Antibody variants against a tellurite resistance-like domain-containing protein

Target sequence: MTTDLPDGIKPYKRTATFSEDTVPAGLLAEHSTKDGVWGLIRIEEGKLRYVVTDPRRASTEVLLTPECEPGVVEPTILHRVEPVGAVRFHVQFLRVADATPFADKDEGGAHDQR

Starting antibody Fv: VH: QVQLQESGPGLVKPSETLSLTCTVSGFSPSNQAGHWVRQAPGKGLEWLGVIEPRGLRDYNTPFTSRLTISVDTSKNQFSLKLSSVTAADTAVYYCARGIYESIEHWGQGTLVTVSS VL: EIVLTQSPDFQSVTPKEKVTITCRASQSIETHLHWYQQKPDQSPKLLIKHASTLLSGIPSRFSGSGSGTDFTLTINSLEAEDAATYYCQQSYNYPYTFGQGTKLEIK

Modelled complex:
Amino acid sequence: MTTDLPDGIKPYKRTATFSEDTVPAGLLAEHSTKDGVWGLIRIEEGKLRYVVTDPRRASTEVLLTPECEPGVVEPTILHRVEPVGAVRFHVQFLRVADATPFADKDEGGAHDQR
Amino acid sequence: QVQLQESGPGLVKPSETLSLTCTVSGFSPSNQAGHWVRQAPGKGLEWLGVIEPRGLRDYNTPFTSRLTISVDTSKNQFSLKLSSVTAADTAVYYCARGIYESIEHWGQGTLVTVSS
Amino acid sequence: EIVLTQSPDFQSVTPKEKVTITCRASQSIETHLHWYQQKPDQSPKLLIKHASTLLSGIPSRFSGSGSGTDFTLTINSLEAEDAATYYCQQSYNYPYTFGQGTKLEIK
């Protein structure tokens, strides 16, 4: 539930702000980030349920709000989100600064956690 | 009630390191971001950087080689170190709590003068 | 880096008049823009968050609008206590940045 980010982690990309009406279907379904790609789920308003569904982890549900820490998305771990009423949120993507940035760019547009 | 209080030397000699501490109450540094902002006399606000829970740090571009922001959660303190200071670093330094992407609760600020 | 440019830099205004301050971003920041008031020798005070949301305790004569690159702070009927410097600030991406400020004085 409370995974620390690795040393040297740096944000490199963010999504547009989503609402309960604009959140991509892919985020509502089970999905994951690529190896080496971390995410922070940042709640701007309202509430968002963050559900870890990966069989390598105990099933967990966390209710995210603006007042709590951002939700931490661990690389490759299956998860989904579920709006709880009206919400505004975005996802910030991060990697260790010396990670291979070229690999993320070469896969442009296909990253389903967006 | 949320409070933030900056402390540190008011006078620093050129080429030395400016060190400030921000003691907070009413929230935990383990749960909330700490921002540093400064304001040179008669000038506008300049964002210096942030430390977030879980260890994310980010610094404004001109300061990336000179600035270190840290946290000691057991003491409820954020800290700032700015190395190799010059007269251009004379400013009021604020620490502040980050909420909702906004910088909401500010300390009263502390003036640091860089002079021989 | 996202540069915020405020206009005007300075304005001398008459009480009870409408005041408009603008903030232009160098790229779209959606609605991730906030307005602060700073009186002399005081810390900045957040007035409006996310372009248009008025903070609790802020007088209703203050309002904000805009999205994308163009944002406006409006004071509908200026009062003497509103003499201050006003800053916009973006939170779309780090580094966070402030506009250069707009100083309002009372005629």
């Amino acid at each position: 539930m409370t995974t620390d980010l690795p040393d040297g982690i740096k944000p490199y990309k963010r999504t547009a702000t989503f609402s309960e009406d604009t959140v991509p279907a892919g985020l509502l379904a089970e999905h994951s980030t690529k190896d080496g790609v971390w995410g922070l789920i940042r709640i701007e308003e309202g509430k968002l349920r963050y559900v870890v569904t990966d069989p390598r982890r105990a099933s967990t549900e966390v209710l995210l709000t603006p007042e709590c820490e951002p939700g931490v998305v661990e690389p490759t771990i299956l998860h989904r989100v579920e709006p709880v009423g009206a919400v505004r949120f975005h996802v910030q993507f991060l990697r260790v600064a010396d990670a291979t940035p070229f690999a993320d760019k070469d896969e442009g547009g296909a990253h389903d956690q967006r | 009630q949320v409070q933030l209080q900056e402390s540190g030397p008011g006078l620093v000699k050129p080429s030395e390191t400016l060190s400030l501490t921000c003691t907070v109450s009413g929230f935990s540094p383990s749960n909330q971001a700490g921002h540093w902002v400064r304001q040179a006399p008669g000038k506008g606000l300049e964002w210096l950087g942030v430390i977030e829970p879980r260890g994310l740090r980010d610094y404004n571009t001109p300061f990336t080689s000179r600035l270190t922001i840290s946290v000691d959660t057991s003491k409820n303190q954020f800290s700032l170190k700015l190395s190799s200071v010059t007269a251009a670093d004379t400013a009021v330094y604020y620490c502040a709590r980050g909420i909702y992407e906004s910088i909401e609760h500010w300390g009263q600020g502390t003036l640091v003068t860089v002079s021989s | 880096e996202i540069v915020l440019t405020q206009s005007p830099d300075f304005q001398s205004v008459t009480p009870k008049e409408k005041v408009t301050i603008t903030c232009r971003a160098s790229q779209s920041i959606e609605t991730h823009l906030h307005w602060y008031q700073q009186k002399p020798d005081q810390s900045p005070k957040l007035l409006i968050k996310h372009a248009s949301t008025l903070l609790s305790g802020i007088p209703s004569r203050f309002s904000g609008s805009g999205s994308g690159t163009d944002f406006t702070l409006t004071i509908n009927s200026l009062e003497a206590e509103d003499a201050a410097t006003y800053y916009c600030q973006q939170s779309y991406n780090y580094p966070y940045t402030f506009g250069q400020g707009t100083k309002l004085e009372i005629k």

The site spanned strands and loops of the target, a tellurite resistance-like domain-containing protein from Alphaproteobacteria. The heavy chain met the target's N-terminus, its acidic loop around E67 and E69, and strand residues including P11, R42 and L94. The light chain met target R14, A16 and T17.

Antibody residues are numbered sequentially along each chain. All structures and binding effects were computed, not measured, and may be mistaken. Each design was built on the baseline, the best variant so far, initially the starting Fv.

The first design combined heavy-chain Q32R + light-chain Y94S. Q32 had hydrogen-bonded to the backbone of target E67, while Y94 grazed target Q92. The variant was predicted to bind about as well as the baseline and was not kept. The arginine only brushed E67, the serine made no lasting contact, and heavy-chain Y100 left target P66. The glutamine's bond therefore seemed dispensable.

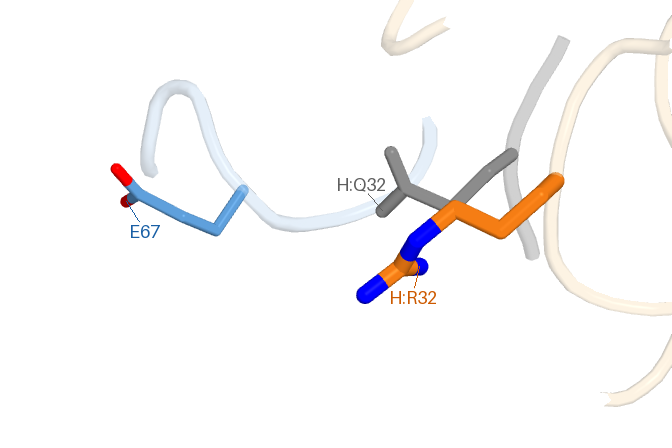
Heavy-chain Q32R near target E67, with the old side chain gray, the new one orange and the target blue. Throughout, dashed lines are the polar contacts of just the one model drawn; the description keeps to bonds found in a majority of the models.

Heavy-chain R54N replaced an arginine that lay along target T2, D4 and L5, hydrogen-bonded to the T3 and L5 backbones, and formed a salt bridge with E69. With it in place, the binder fell far below the baseline in predicted binding. No reliable pose emerged, but asparagine probably lacked the reach and charge to link the N-terminus and acidic loop.

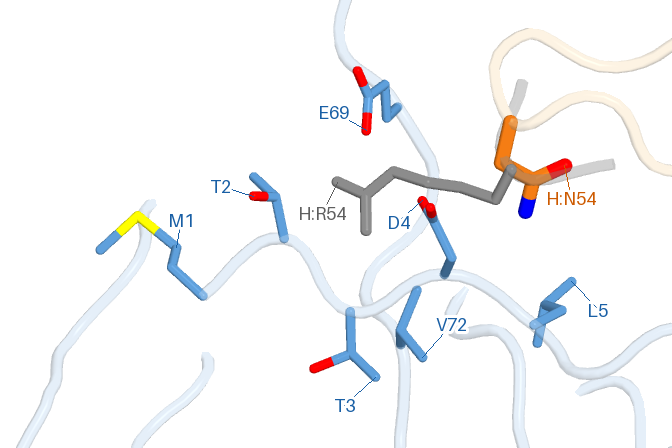
Heavy-chain R54N laid onto the earlier pose, near target T3, L5 and E69.

Heavy-chain D58T+E101N removed two negative charges. D58 had skimmed target K10 and P11, and E101 had rested against the like-charged target E44. Under these mutations, the modelled interface became weaker. The pose was uncertain, and neither mutation could be blamed alone. Any relief of repulsion was apparently outweighed.

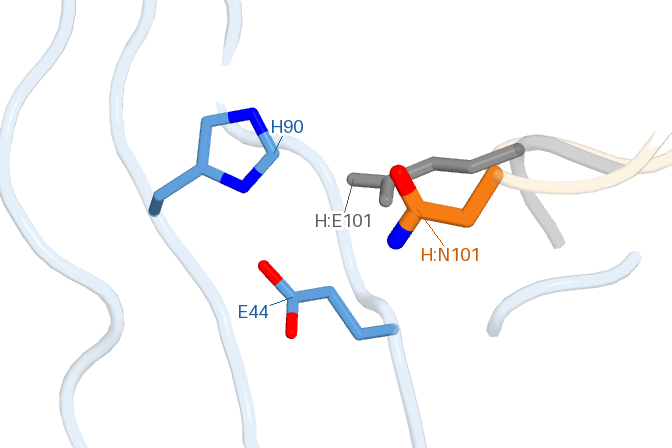
Heavy-chain E101N near target E44 and H90.

Heavy-chain R54Q put glutamine in place of the arginine spanning the target's N-terminus and E69. This variant was a weaker predicted binder than the baseline, with no dependable pose. The loss was milder than with asparagine, perhaps because glutamine is longer.

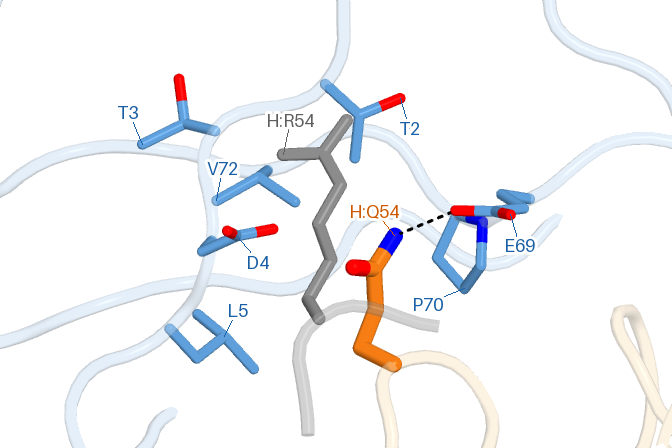
Heavy-chain R54Q among target T3, L5, E69 and V72.

Light-chain E30R reversed the charge of a residue that touched target A16 and hydrogen-bonded to both the side chain and backbone of T17. With this mutation, the binder was predicted to underperform the baseline by a wide margin. Its placement was unresolved. Arginine presumably could not replace glutamate as a hydrogen-bond acceptor, and nearby target R14 may have repelled it.

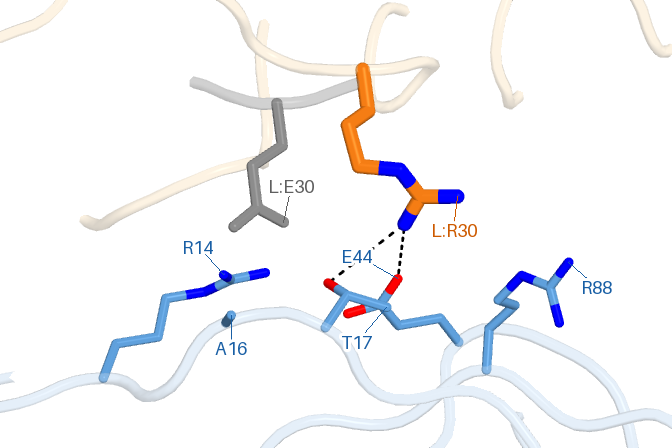
Light-chain E30R near target R14, A16 and T17.

Heavy-chain L56S shortened a side chain nestled against target P11 and L94. The computed interface became much weaker. No trustworthy pose was found, but a small polar serine would be a poor cover for this hydrophobic patch.

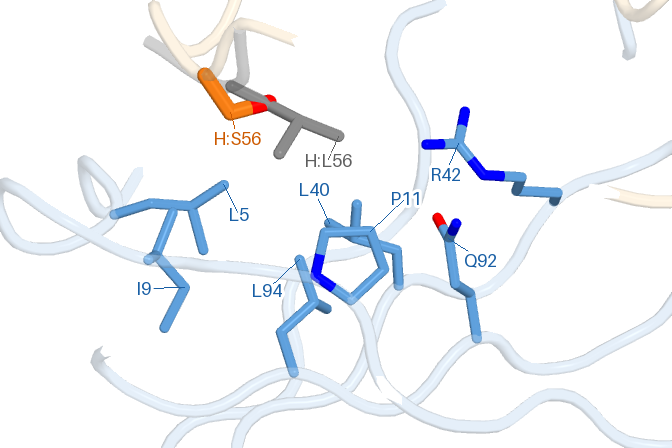
Heavy-chain L56S laid onto the earlier pose, near target I9, P11 and L94.

Heavy-chain P29D changed a CDR-H1 proline that had no persistent target contact. The variant was a far stronger predicted binder and became the baseline. The aspartate made no stable contact either, but heavy-chain N31 now lay against target E67 and C68 and hydrogen-bonded to the C68 backbone. Heavy-chain Q32 and R54 lost their bonds to the backbones of target E67 and L5, respectively. The benefit was probably indirect: removing proline's constraint may have let CDR-H1 settle against the target loop.

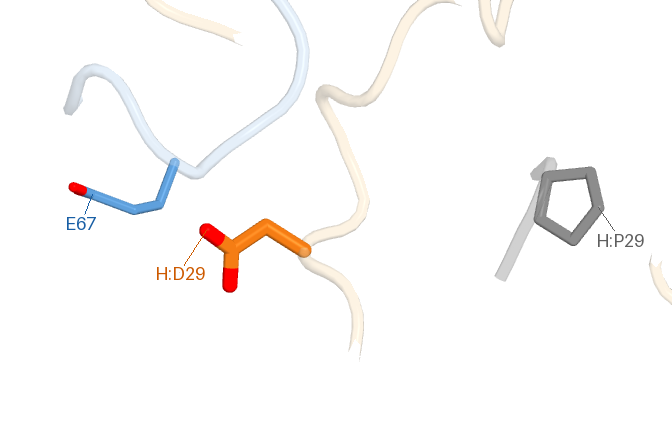
Heavy-chain P29D near target E67, with the old binder laid onto the new pose.

Heavy-chain R54Y replaced the arginine, which in this baseline bonded to the target's T3 backbone, touched V72 and paired with E69. With tyrosine in place, the binder was expected to underperform the baseline. The ring contacted target M1, L5 and P70, but bulk apparently could not make up for the lost salt bridge and hydrogen bond.

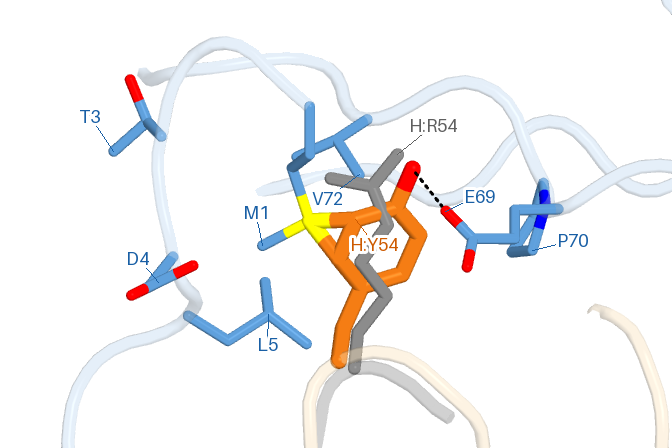
Heavy-chain R54Y among target M1, L5, E69 and P70.

Heavy-chain I99R put a positive charge on a CDR-H3 residue resting against target E67. The modelled interface became neither clearly stronger nor weaker, so the baseline stood. The arginine touched target P66 and formed a salt bridge with E67, while heavy-chain R54 gained contact with target L5 and P70. These added contacts did not explain the flat result.

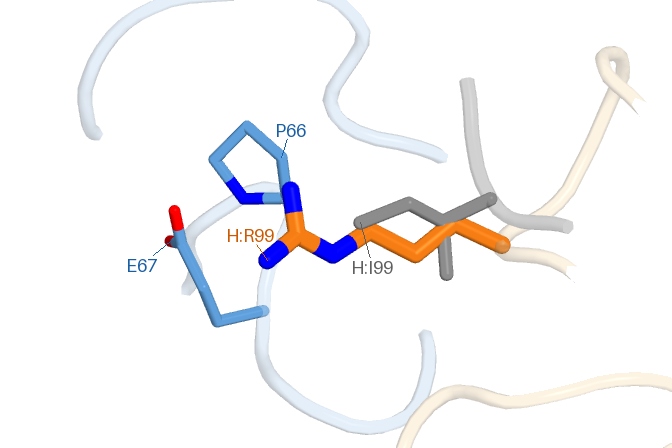
Heavy-chain I99R beside target P66 and E67.

Heavy-chain R54N was then made alongside the retained P29D, removing the arginine that engaged target T3, E69 and V72. It was again a far weaker predicted binder than the baseline and had no settled pose. The altered CDR-H1 did not seem to reduce the need for arginine.

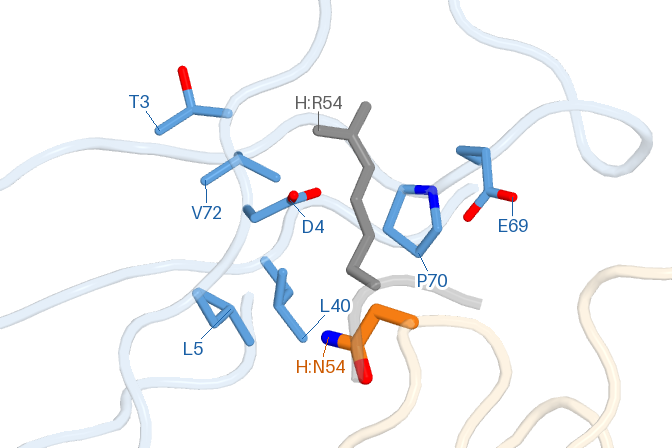
Heavy-chain R54N near target T3, E69 and V72.

The next design combined heavy-chain R57W + light-chain E30V. R57 had no regular target contact, whereas E30 held target A16 and T17 and, in this baseline, formed a salt bridge with R14. With both mutations, predicted binding fell far short of the baseline, and the pose was uncertain. Losing glutamate's polar contacts was a plausible cause, though the tryptophan could have contributed.

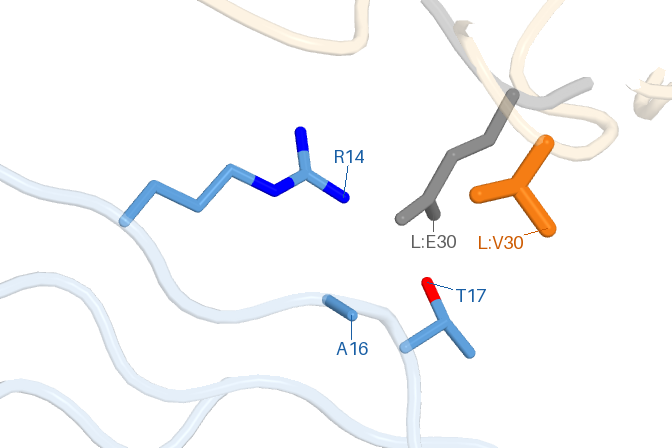
Light-chain E30V near target R14, A16 and T17.

Heavy-chain D58V + light-chain Y96F changed an aspartate that brushed target K10 and P11 and a tyrosine with no sustained contact. Under this pair, the computed interface became stronger, and both were carried forward. Valine settled against target P11, while phenylalanine made no consistent contact. Heavy-chain R54 gained contact with target L5, and light-chain H32 lost its hold on target R14. Nonpolar contact with the proline may have helped, but neither mutation was tested alone.

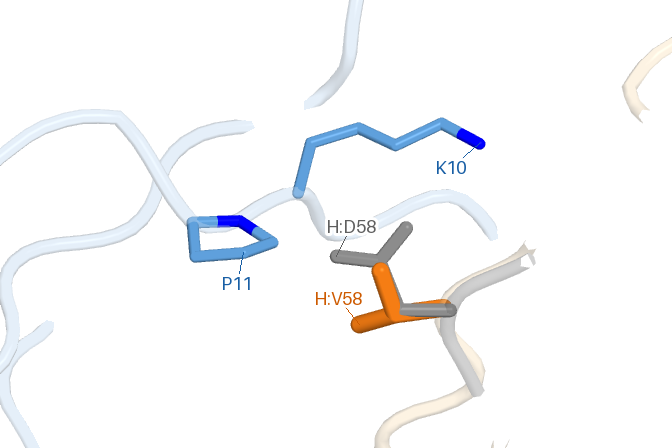
Heavy-chain D58V beside target K10 and P11.

Heavy-chain I99R was tried on this baseline, where the isoleucine only grazed target P66. The variant was a stronger predicted binder and became the baseline. Arginine again touched target P66 and formed the E67 salt bridge, now adding a hydrogen bond to the P66 backbone. Heavy-chain D29 also reached target E67, and heavy-chain S30 bonded to its backbone. Given the earlier neutral result, the gain likely depended on this wider grip on the loop rather than the salt bridge alone.

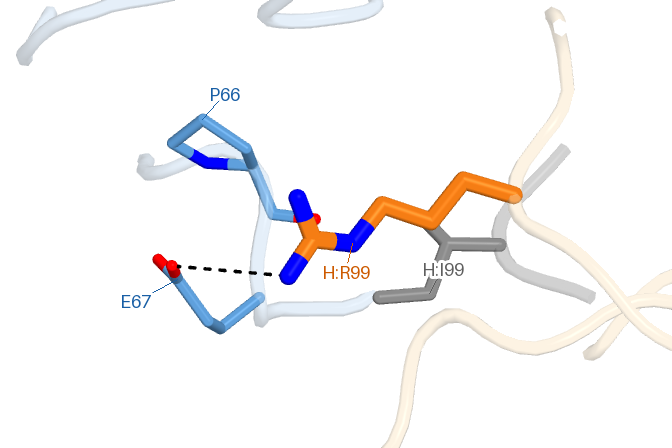
Heavy-chain I99R with target P66 and E67.

Light-chain E30R was repeated, with the glutamate still touching target A16 and bonding to T17. With it in place, the binder greatly underperformed the baseline in the prediction. Arginine kept the A16 contact but lost the T17 bonds, a likely cause. Elsewhere, heavy-chain R99 lost its salt bridge to target E67, while heavy-chain E101 gained one to target R14, suggesting a shifted interface.

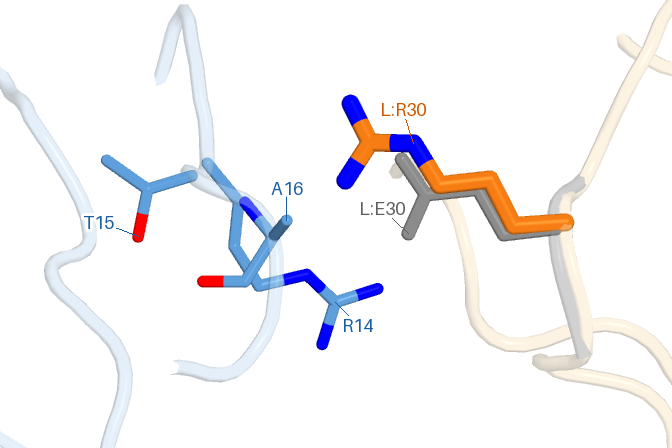
Light-chain E30R near target R14, T15 and A16, with the old binder laid onto the new pose.

Light-chain Y92L replaced a tyrosine that lay against target R14 and hydrogen-bonded to it through its own backbone. The modelled interface became weaker. Leucine kept both interactions, but light-chain E30 and N93 lost contact with target A16 and R14, respectively. The aromatic ring may have helped seat these neighbours.

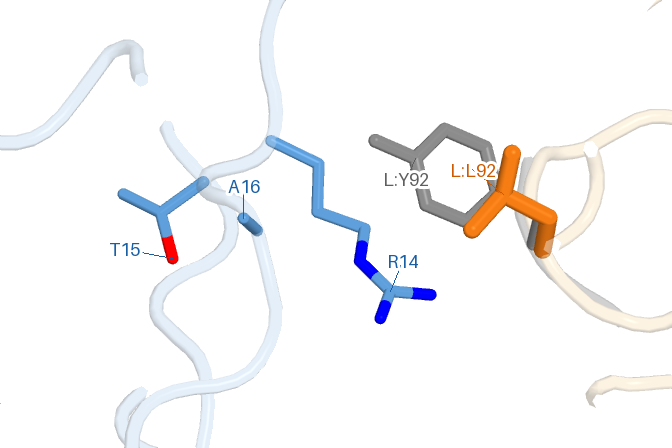
Light-chain Y92L near target R14, T15 and A16.

The best design overall carried heavy-chain P29D+D58V+I99R and light-chain Y96F. It had a confidently modelled interface and was predicted to bind far more strongly than the start.

Final sequence: VH: QVQLQESGPGLVKPSETLSLTCTVSGFSDSNQAGHWVRQAPGKGLEWLGVIEPRGLRVYNTPFTSRLTISVDTSKNQFSLKLSSVTAADTAVYYCARGRYESIEHWGQGTLVTVSS VL: EIVLTQSPDFQSVTPKEKVTITCRASQSIETHLHWYQQKPDQSPKLLIKHASTLLSGIPSRFSGSGSGTDFTLTINSLEAEDAATYYCQQSYNYPFTFGQGTKLEIK

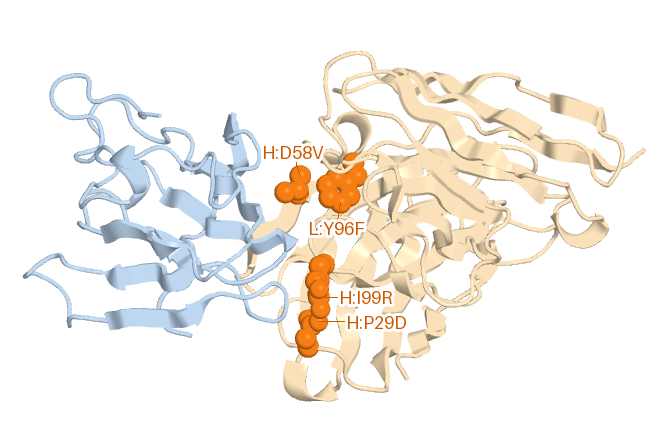
The final complex, with the target pale blue, the binder pale orange and the mutated side chains as orange spheres.

The predictions favored three anchors: arginine at heavy-chain 54 between the target's N-terminus and E69, hydrophobic leucine at heavy-chain 56 against target L94, and glutamate at light-chain 30 to accept hydrogen bonds from target T17. Tyrosine was preferred at light-chain 92 beside target R14. Heavy-chain E52 paired with target R42 in both the starting and final designs but was never varied.

At the target's P66 to C68 loop, the predictions favored aspartate over proline at heavy-chain 29 and, depending on the background, arginine at heavy-chain 99. Valine at heavy-chain 58 against target P11 was favored together with phenylalanine at light-chain 96. The changes they argued against were neutral residues at heavy-chain 54, a small polar residue at heavy-chain 56, a positive charge at light-chain 30 and leucine at light-chain 92.